Substitutions in a minibinder against a VapC family toxin

The site posed a mixed chemical problem: a binder had to cover aromatic and aliphatic side chains while accommodating the glutamates and aspartates beside them. This largely helical surface belonged to a type II toxin-antitoxin system VapC family toxin from a Nitrososphaerota archaeon. All structures and effects on binding were computed rather than measured.

Target sequence: MADSGRDQEHLGIDTNVLVAYLDNEHPLHPETSSLSRKSAAFCPTVIHEAYHTLVFKMKWDKQEASEVLTEVIADENNAFVNQTVRTTKVGLNMSVGHGLGGRDSLILATYLSAGLKNFLTYDKALLSLRVASYGKNSLRIRHP

Starting binder, 73 residues: MRELTREEQARLLRRAAIRAILRVMEEAARAGRSPDEIYQAALDTWNRLTAGSEVKVTAHVLVFYDRFMRARQ

Structure prediction before any mutation:
């Protein structure tokens, strides 16, 4: 499928930002206005972790969580970035090279491989990296 | 005749509430209401339709509102 300039302008979203967006009582919910105003990108890891958090930590009904997340990724203004054997290998290499957990590395590799320029997270360890790079691609790691 | 389970009732109500907020947002936009007024109309409609039900999650309102507003750029 075409990787257009639209995907490069999408904000790659970490799980904690997506959860804060969906929970209007979250202390950081007001900071998630970027998801309302700009196009976002999601990957399978982020969506499934959000489901786990919503259902098993926040006790949302399973059907409601599934429906909300499905609508988030069905929005044509958002991008859904698939994960492949190649991106998985990139993530594993980044995990070894940067001392990152496998989950973090896979998410970063996914968004990097898609050509995204920005990644939003509340994770302080990821924020301390400031930039993740692979080949010619670089991804700024930012607070929302 | 078999009665619907609580889960089946909630699912049907969510579908109906989603359809209703889409209609209300279209009506509010045609009436020239502000973005905030459109969101509030949708939220009020959702809350009215789901009051006292097993439908506890309101995130649908924000998700559909943002989708609605982005499509109107």
């Amino acid at each position: 499928m075409a990787d257009s300039g639209r995907d490069q302008e999408h904000l790659g979203i970490d799980t904690n930002v997506l959860v804060a967006y969906l929970d209007n009582e979250h202390p950081l919910h007001p900071e998630t206005s970027s998801l309302s105003r700009k196009s976002a990108a999601f990957c399978p890891t982020v969506i499934h972790e959000a489901y786990h958090t919503l259902v098993f930590k926040m006790k949302w009904d399973k059907q409601e969580a599934s429906e909300v997340l499905t609508e988030v990724i069905a929005d044509e203004n958002n991008a859904f970035v698939n994960q492949t054997v190649r991106t998985t290998k990139v993530g594993l290499n980044m995990s070894v090279g940067h001392g990152l957990g496998g989950r973090d590395s896979l998410i970063l590799a996914t968004y990097l491989s898609a050509g995204l320029k920005n990644f939003l997270t509340y994770d302080k360890a990821l924020l301390s990296l400031r930039v993740a790079s692979y080949g010619k691609n670089s991804l700024r790691i930012r607070h929302p | 005749m078999r009665e619907l389970t609580r889960e089946e009732q909630a699912r049907l109500l969510r579908r109906a509430a989603i359809r209703a907020i889409l209609r209300v947002m279209e009506e509010a936009a045609r009436a020239g209401r502000s973005p905030d007024e459109i969101y509030q109309a949708a939220l009020d409609t959702w809350n009215r339709l789901t009051a006292g039900s097993e439908v506890k999650v309101t995130a649908h309102v924000l998700v559909f509102y943002d989708r609605f507003m982005r499509a109107r750029q």

Each candidate was made from the incumbent, the best design up to that point. Substitutions and the residues they replaced always belong to the binder.

(1) A59K replaced an alanine in helix 3 that nestled against target Leu22, Trp60 and Val68. The variant was predicted to bind far less tightly than the incumbent and was dropped. No reliable pose emerged, probably because a long, charged side chain could not fit this hydrophobic patch.

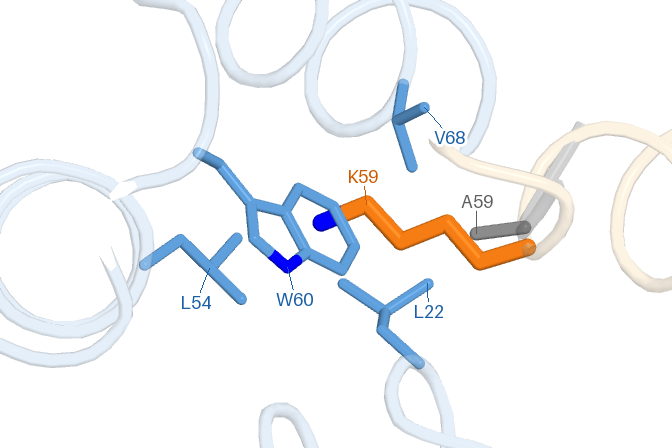
A59K overlaid on the earlier pose near target Leu22, Trp60 and Val68, with the old side chain gray, the new one orange and target residues blue. These views use one predicted model apiece and draw its polar contacts as dashes; the description keeps to bonds found in a majority of the models.

(2) R11L and F64H changed a helix 1 arginine that grazed target Gln63 and Glu67 and a helix 3 phenylalanine resting on target Glu71. The pair appeared inconsequential for predicted binding and was not kept. Leu11 remained peripheral, while His64 hydrogen-bonded to target Glu71. Binder Arg67 lost its salt bridge to that glutamate, a loss that new polar contacts may have offset.

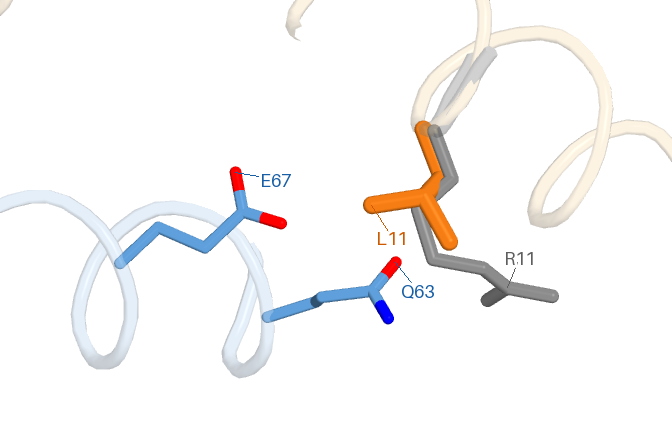
R11L beside target Gln63 and Glu67.

(3) F64P and R70Y replaced the same phenylalanine and a helix 3 arginine that bonded to target Asp75 and the backbone of target Leu35. Predicted binding was severely impaired, and the incumbent stood. The complex could not be modelled with confidence. Proline may have disrupted helix 3, although its effect could not be separated from the loss of Arg70.

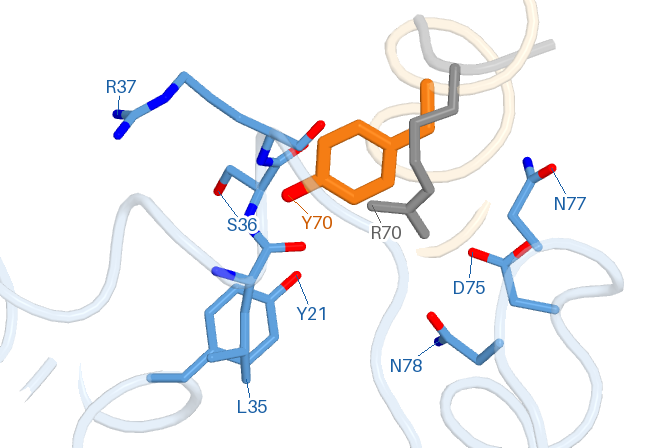
R70Y overlaid on the earlier pose near target Leu35, Asp75 and Asn77.

(4) R11E, V55A and R67F altered peripheral Arg11, a loop valine that brushed target Glu64, and a helix 3 arginine that paired with target Glu71 and leaned on target Asp75. The variant was expected to bind less tightly and was discarded. Its placement was uncertain; removing two positive charges plausibly suited this acidic surface poorly.

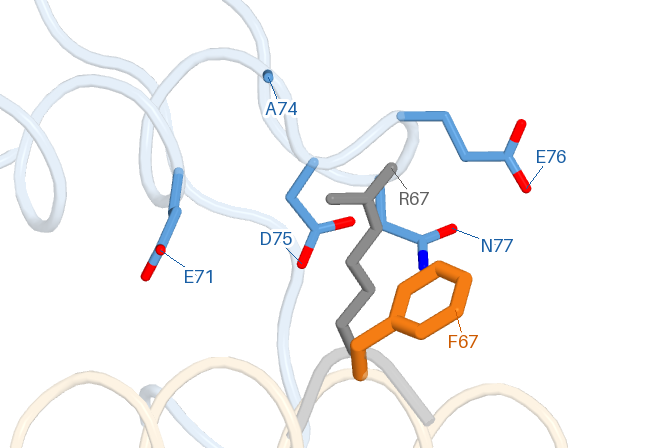
R67F near target Glu71, Ala74 and Asp75.

(5) R11Q, E54D and R67V changed the same two arginines and a loop glutamate that skimmed target Glu64. The set appeared highly detrimental to predicted binding and was rejected. Again no dependable pose was found. The shared loss of Arg67 suggested that it mattered, but neither candidate isolated it.

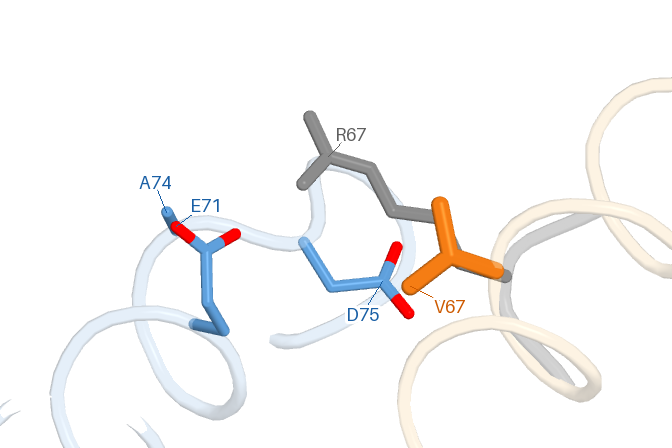
R67V overlaid on the earlier pose near target Glu71, Ala74 and Asp75.

(6) A59G, H60F and L62I all lay in helix 3, where Ala59 met the hydrophobic patch, His60 touched target Val68 and Leu62 touched target Tyr21. Predicted binding was preserved, and the incumbent remained. Gly59 made little contact, whereas Phe60 also reached target Glu64 and Glu67, and Ile62 extended to target Leu22, Asp23, Asn24 and His29. Broader packing may have balanced the missing methyl group.

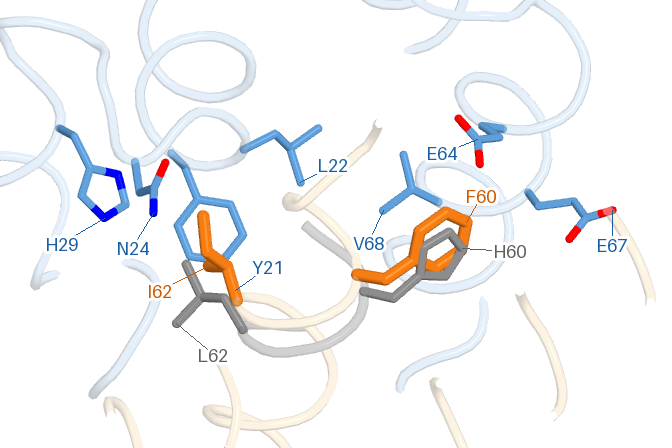
L62I and H60F with target Tyr21, Leu22, His29, Glu64, Glu67 and Val68.

(7) L12E and H60Y replaced a helix 1 leucine without lasting target contact and the histidine on target Val68. The variant was predicted to bind more tightly and became the incumbent. Tyr60 lay across target Glu64, Glu67 and Val68 and hydrogen-bonded to the target backbone at Glu64 and Val68. Glu12 stayed clear of the target, so the larger, hydroxyl-bearing ring was a plausible explanation, though it was not tested alone.

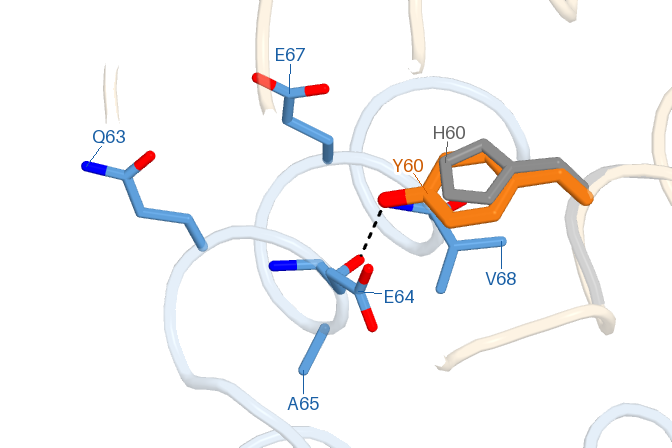
H60Y with target Glu64, Glu67 and Val68.

(8) R14F and L62Q replaced a helix 1 arginine salt-bridged to target Glu67 and the leucine on target Tyr21. Together they appeared strongly detrimental to modelled binding and were dropped. Gln62 gained a hydrogen bond to target His29, but Phe14 could not form the salt bridge, and binder Lys56 and Val57 lost their backbone hydrogen bonds to target Glu64. These losses probably outweighed the gain.

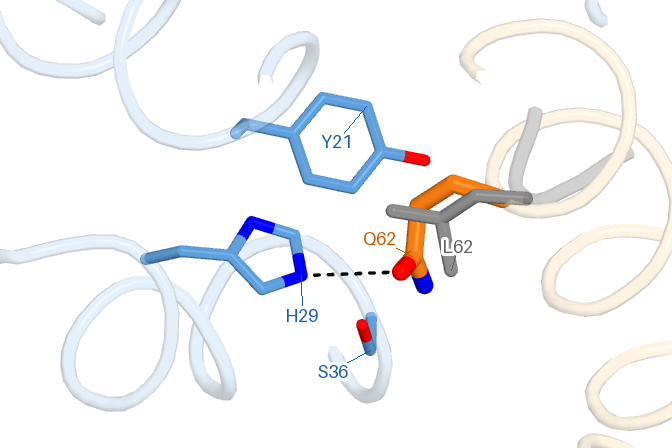
L62Q with target Tyr21, His29 and Ser36.

(9) E7Q and V63G changed a helix 1 glutamate that grazed target Gln63 and a helix 3 valine seated against target Val68, Glu71 and Val72. Computed binding was greatly impaired, and neither was retained. No convincing pose was obtained. Glycine likely removed central packing and made the helix less stable.

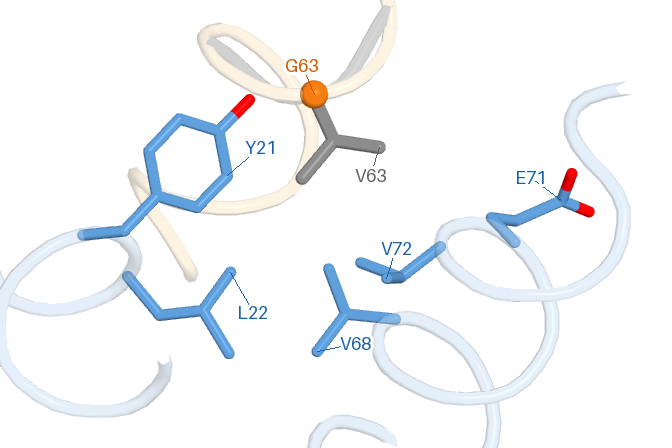
V63G overlaid on the earlier pose near target Val68, Glu71 and Val72.

(10) V57T replaced a loop valine that contacted target Trp60 and hydrogen-bonded through its backbone to target Glu64. The variant was expected to bind less tightly and was set aside. Threonine, similar in shape but more polar, kept these contacts. Binder Tyr60 lost its hydrogen bond to the backbone of target Val68, but the contacts gave no clear explanation.

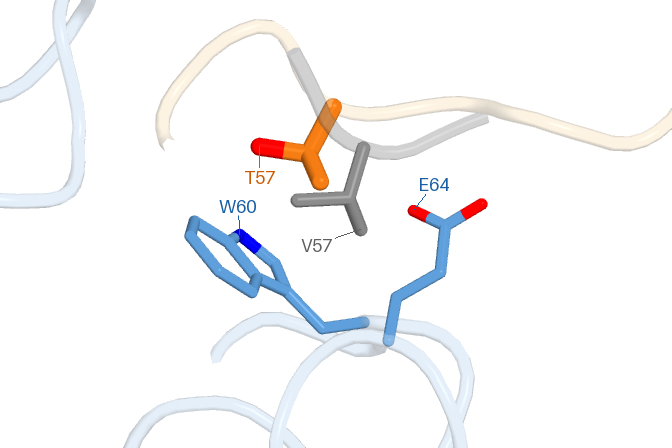
V57T with target Trp60 and Glu64.

(11) E54D shortened the loop glutamate that only skimmed target Glu64. It appeared beneficial to predicted binding and was carried forward. Asp54 kept the same charge and marginal contact, so the contacts did not explain the gain.

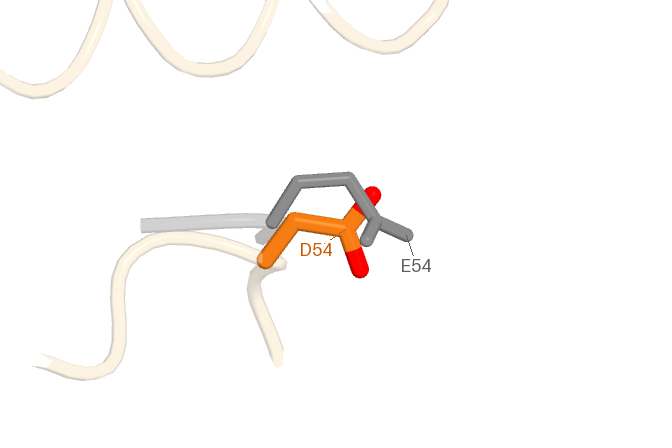
E54D, with no target residue close enough to be drawn.

(12) M25I, V57T and Y65H combined the earlier loop substitution beside target Trp60 and Glu64 with changes in helices 1 and 3 at positions lacking persistent target contact. Predicted binding was improved, and all three entered the incumbent. Thr57 kept the valine's contacts, while Ile25 and His65 stayed off the target. Binder Tyr60 exchanged its hydrogen bonds to the target backbone for one to target Glu67, and binder Ala59 shifted from target Leu22 to Val68. Since V57T alone had been unfavorable, its effect may have been altered or outweighed by its companions or by Asp54.

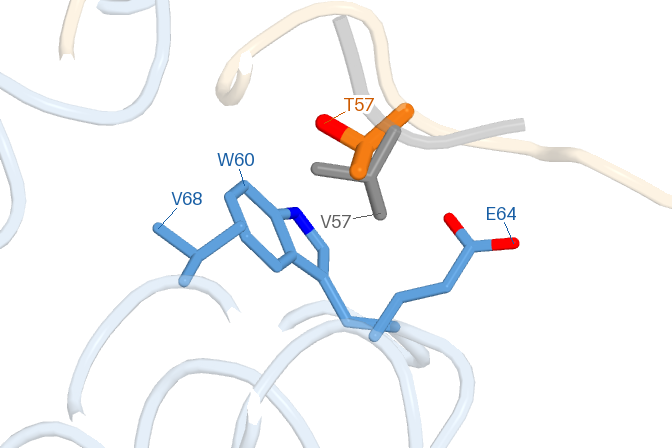
V57T with target Trp60, Glu64 and Val68.

(13) R15E, R19E and T58S reversed two helix 1 charges without steady target partners and trimmed a helix 3 threonine that brushed target Asn24. The variant was predicted to bind far less tightly and was rejected. Ser58 hydrogen-bonded to that asparagine, but binder Arg70 and Gln73 lost bonds to the target backbone at Leu35 and Arg37, respectively. The contacts did not reveal how the substitutions caused these distant losses.

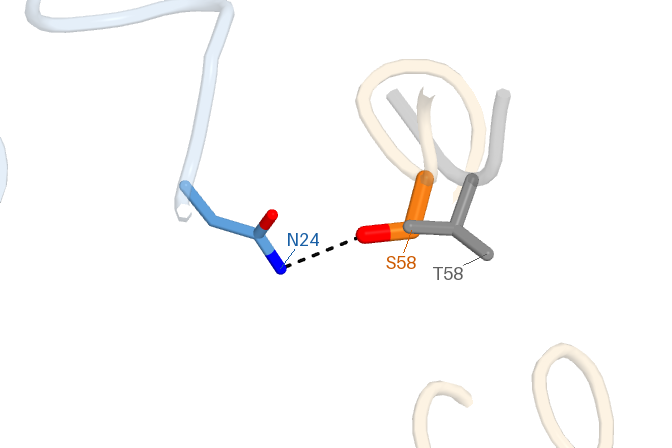
T58S beside target Asn24.

(14) V63I and R67K enlarged the valine on target Glu71 and Val72 and replaced the arginine bonded to target Glu71. The pair appeared detrimental to computed binding and was dropped. Ile63 touched target Val68 instead of Val72, and Lys67 retained only its packing against target Asp75. Positive charge alone may not have replaced arginine's branched hydrogen-bonding group, or isoleucine may have fitted less well.

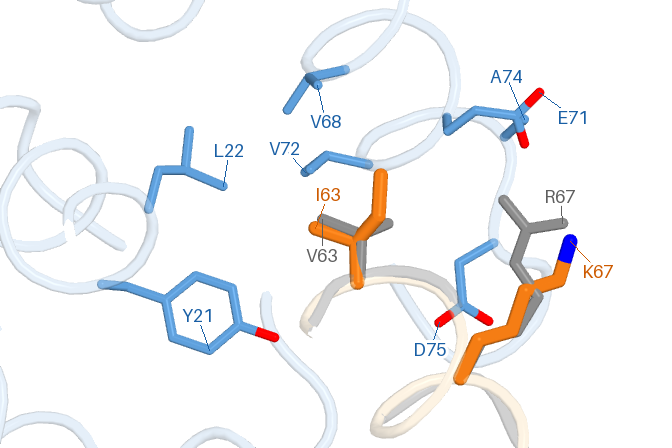
V63I and R67K with target Val68, Glu71, Val72 and Asp75.

(15) R19E and T58S again changed noncontacting Arg19 and the threonine near target Asn24, leaving binder Arg15 intact. Modelled binding was preserved, and the incumbent stayed. Glu19 found no stable partner and Ser58 only grazed the asparagine, consistent with both positions being peripheral.

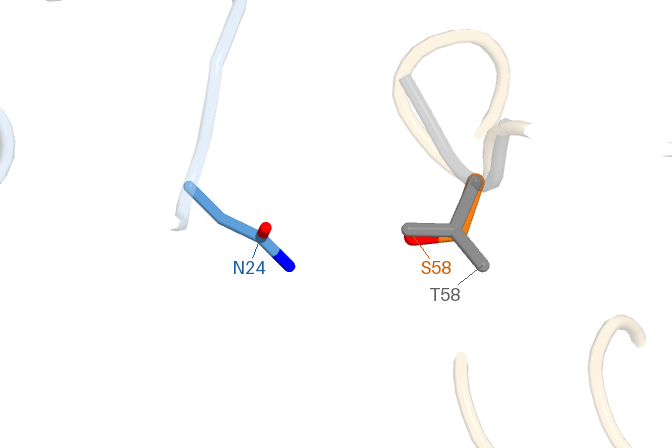
T58S with target Asn24.

(16) R15E, R19E and A20E placed glutamates at helix 1 positions with no sustained target contact. The variant was expected to bind about as well as the incumbent and was not adopted. None of the glutamates engaged the target. Every substitution in candidate 13 had now been tolerated elsewhere, suggesting that its decline arose from that combination rather than from negative charge alone.

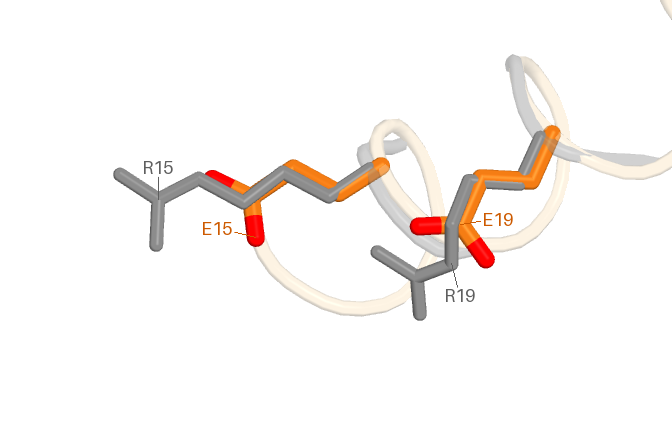
R15E and R19E, with no target residue close enough to be drawn.

(17) V63I and R70Y replaced the valine on target Glu71 and Val72 and the arginine linking target Asp75 to the target backbone at Leu35 and Lys38. They appeared highly detrimental to predicted binding and were discarded. Ile63 touched target Leu22 and Val72. Tyr70 lay along target Arg37 and Lys38 and hydrogen-bonded to target Ser39, which probably did not compensate for the lost salt bridge and backbone bonds. Isoleucine may also have contributed.

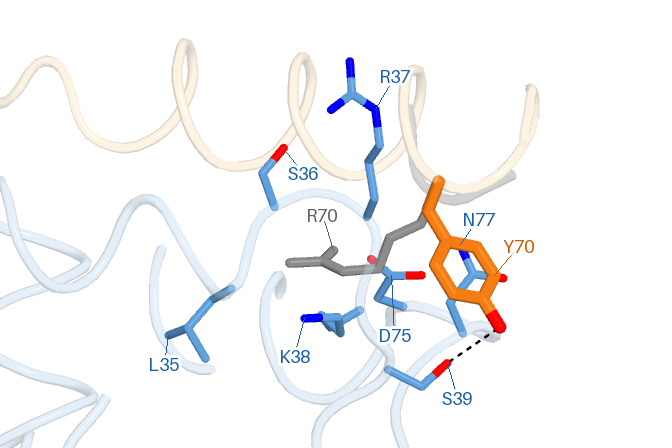
R70Y with target Leu35, Arg37, Lys38, Ser39 and Asp75.

Candidate 12 was the best design overall, carrying L12E, M25I, E54D, V57T, H60Y and Y65H. It was predicted to bind far better than the starting design, and its interface was modelled with confidence.

Final sequence: MRELTREEQARELRRAAIRAILRVIEEAARAGRSPDEIYQAALDTWNRLTAGSDVKTTAYVLVFHDRFMRARQ

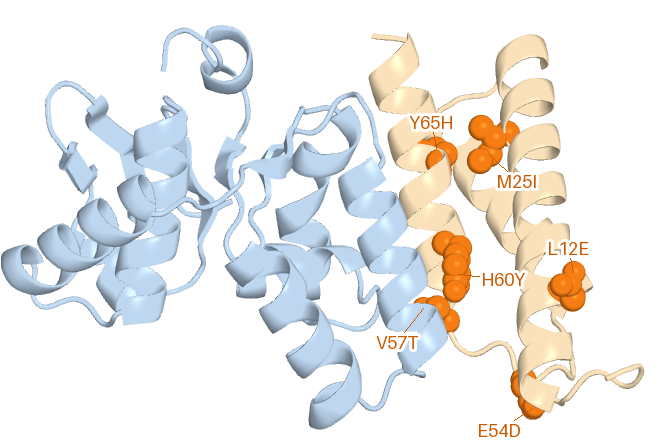
The final complex, with the target pale blue, the binder pale orange and side chains that differ from the start as orange spheres.

The predictions favored a binder whose helix 3 placed compact nonpolar side chains on the hydrophobic patch: Ala59 against target Trp60 and Val68, and Val63 against target Val72. Beside them, binder Leu62 covered target Tyr21, and binder Tyr60 supplied an aromatic ring able to hydrogen-bond. Binder Arg14, Arg67 and Arg70 met the acidic rim at target Glu64 and Glu67, Glu71, and Asp75, respectively. The binder backbone at Lys56 and Thr57 also held target Glu64, while binder Asp66, never varied, bonded to target Tyr21 and Ser36.

The predictions disfavored lysine at binder position 59 and, on the evidence of combined substitutions only, glycine or isoleucine at 63, proline at 64, and replacement of any of the three rim arginines. Positions with little target contact also affected predicted binding, sometimes differently in different combinations.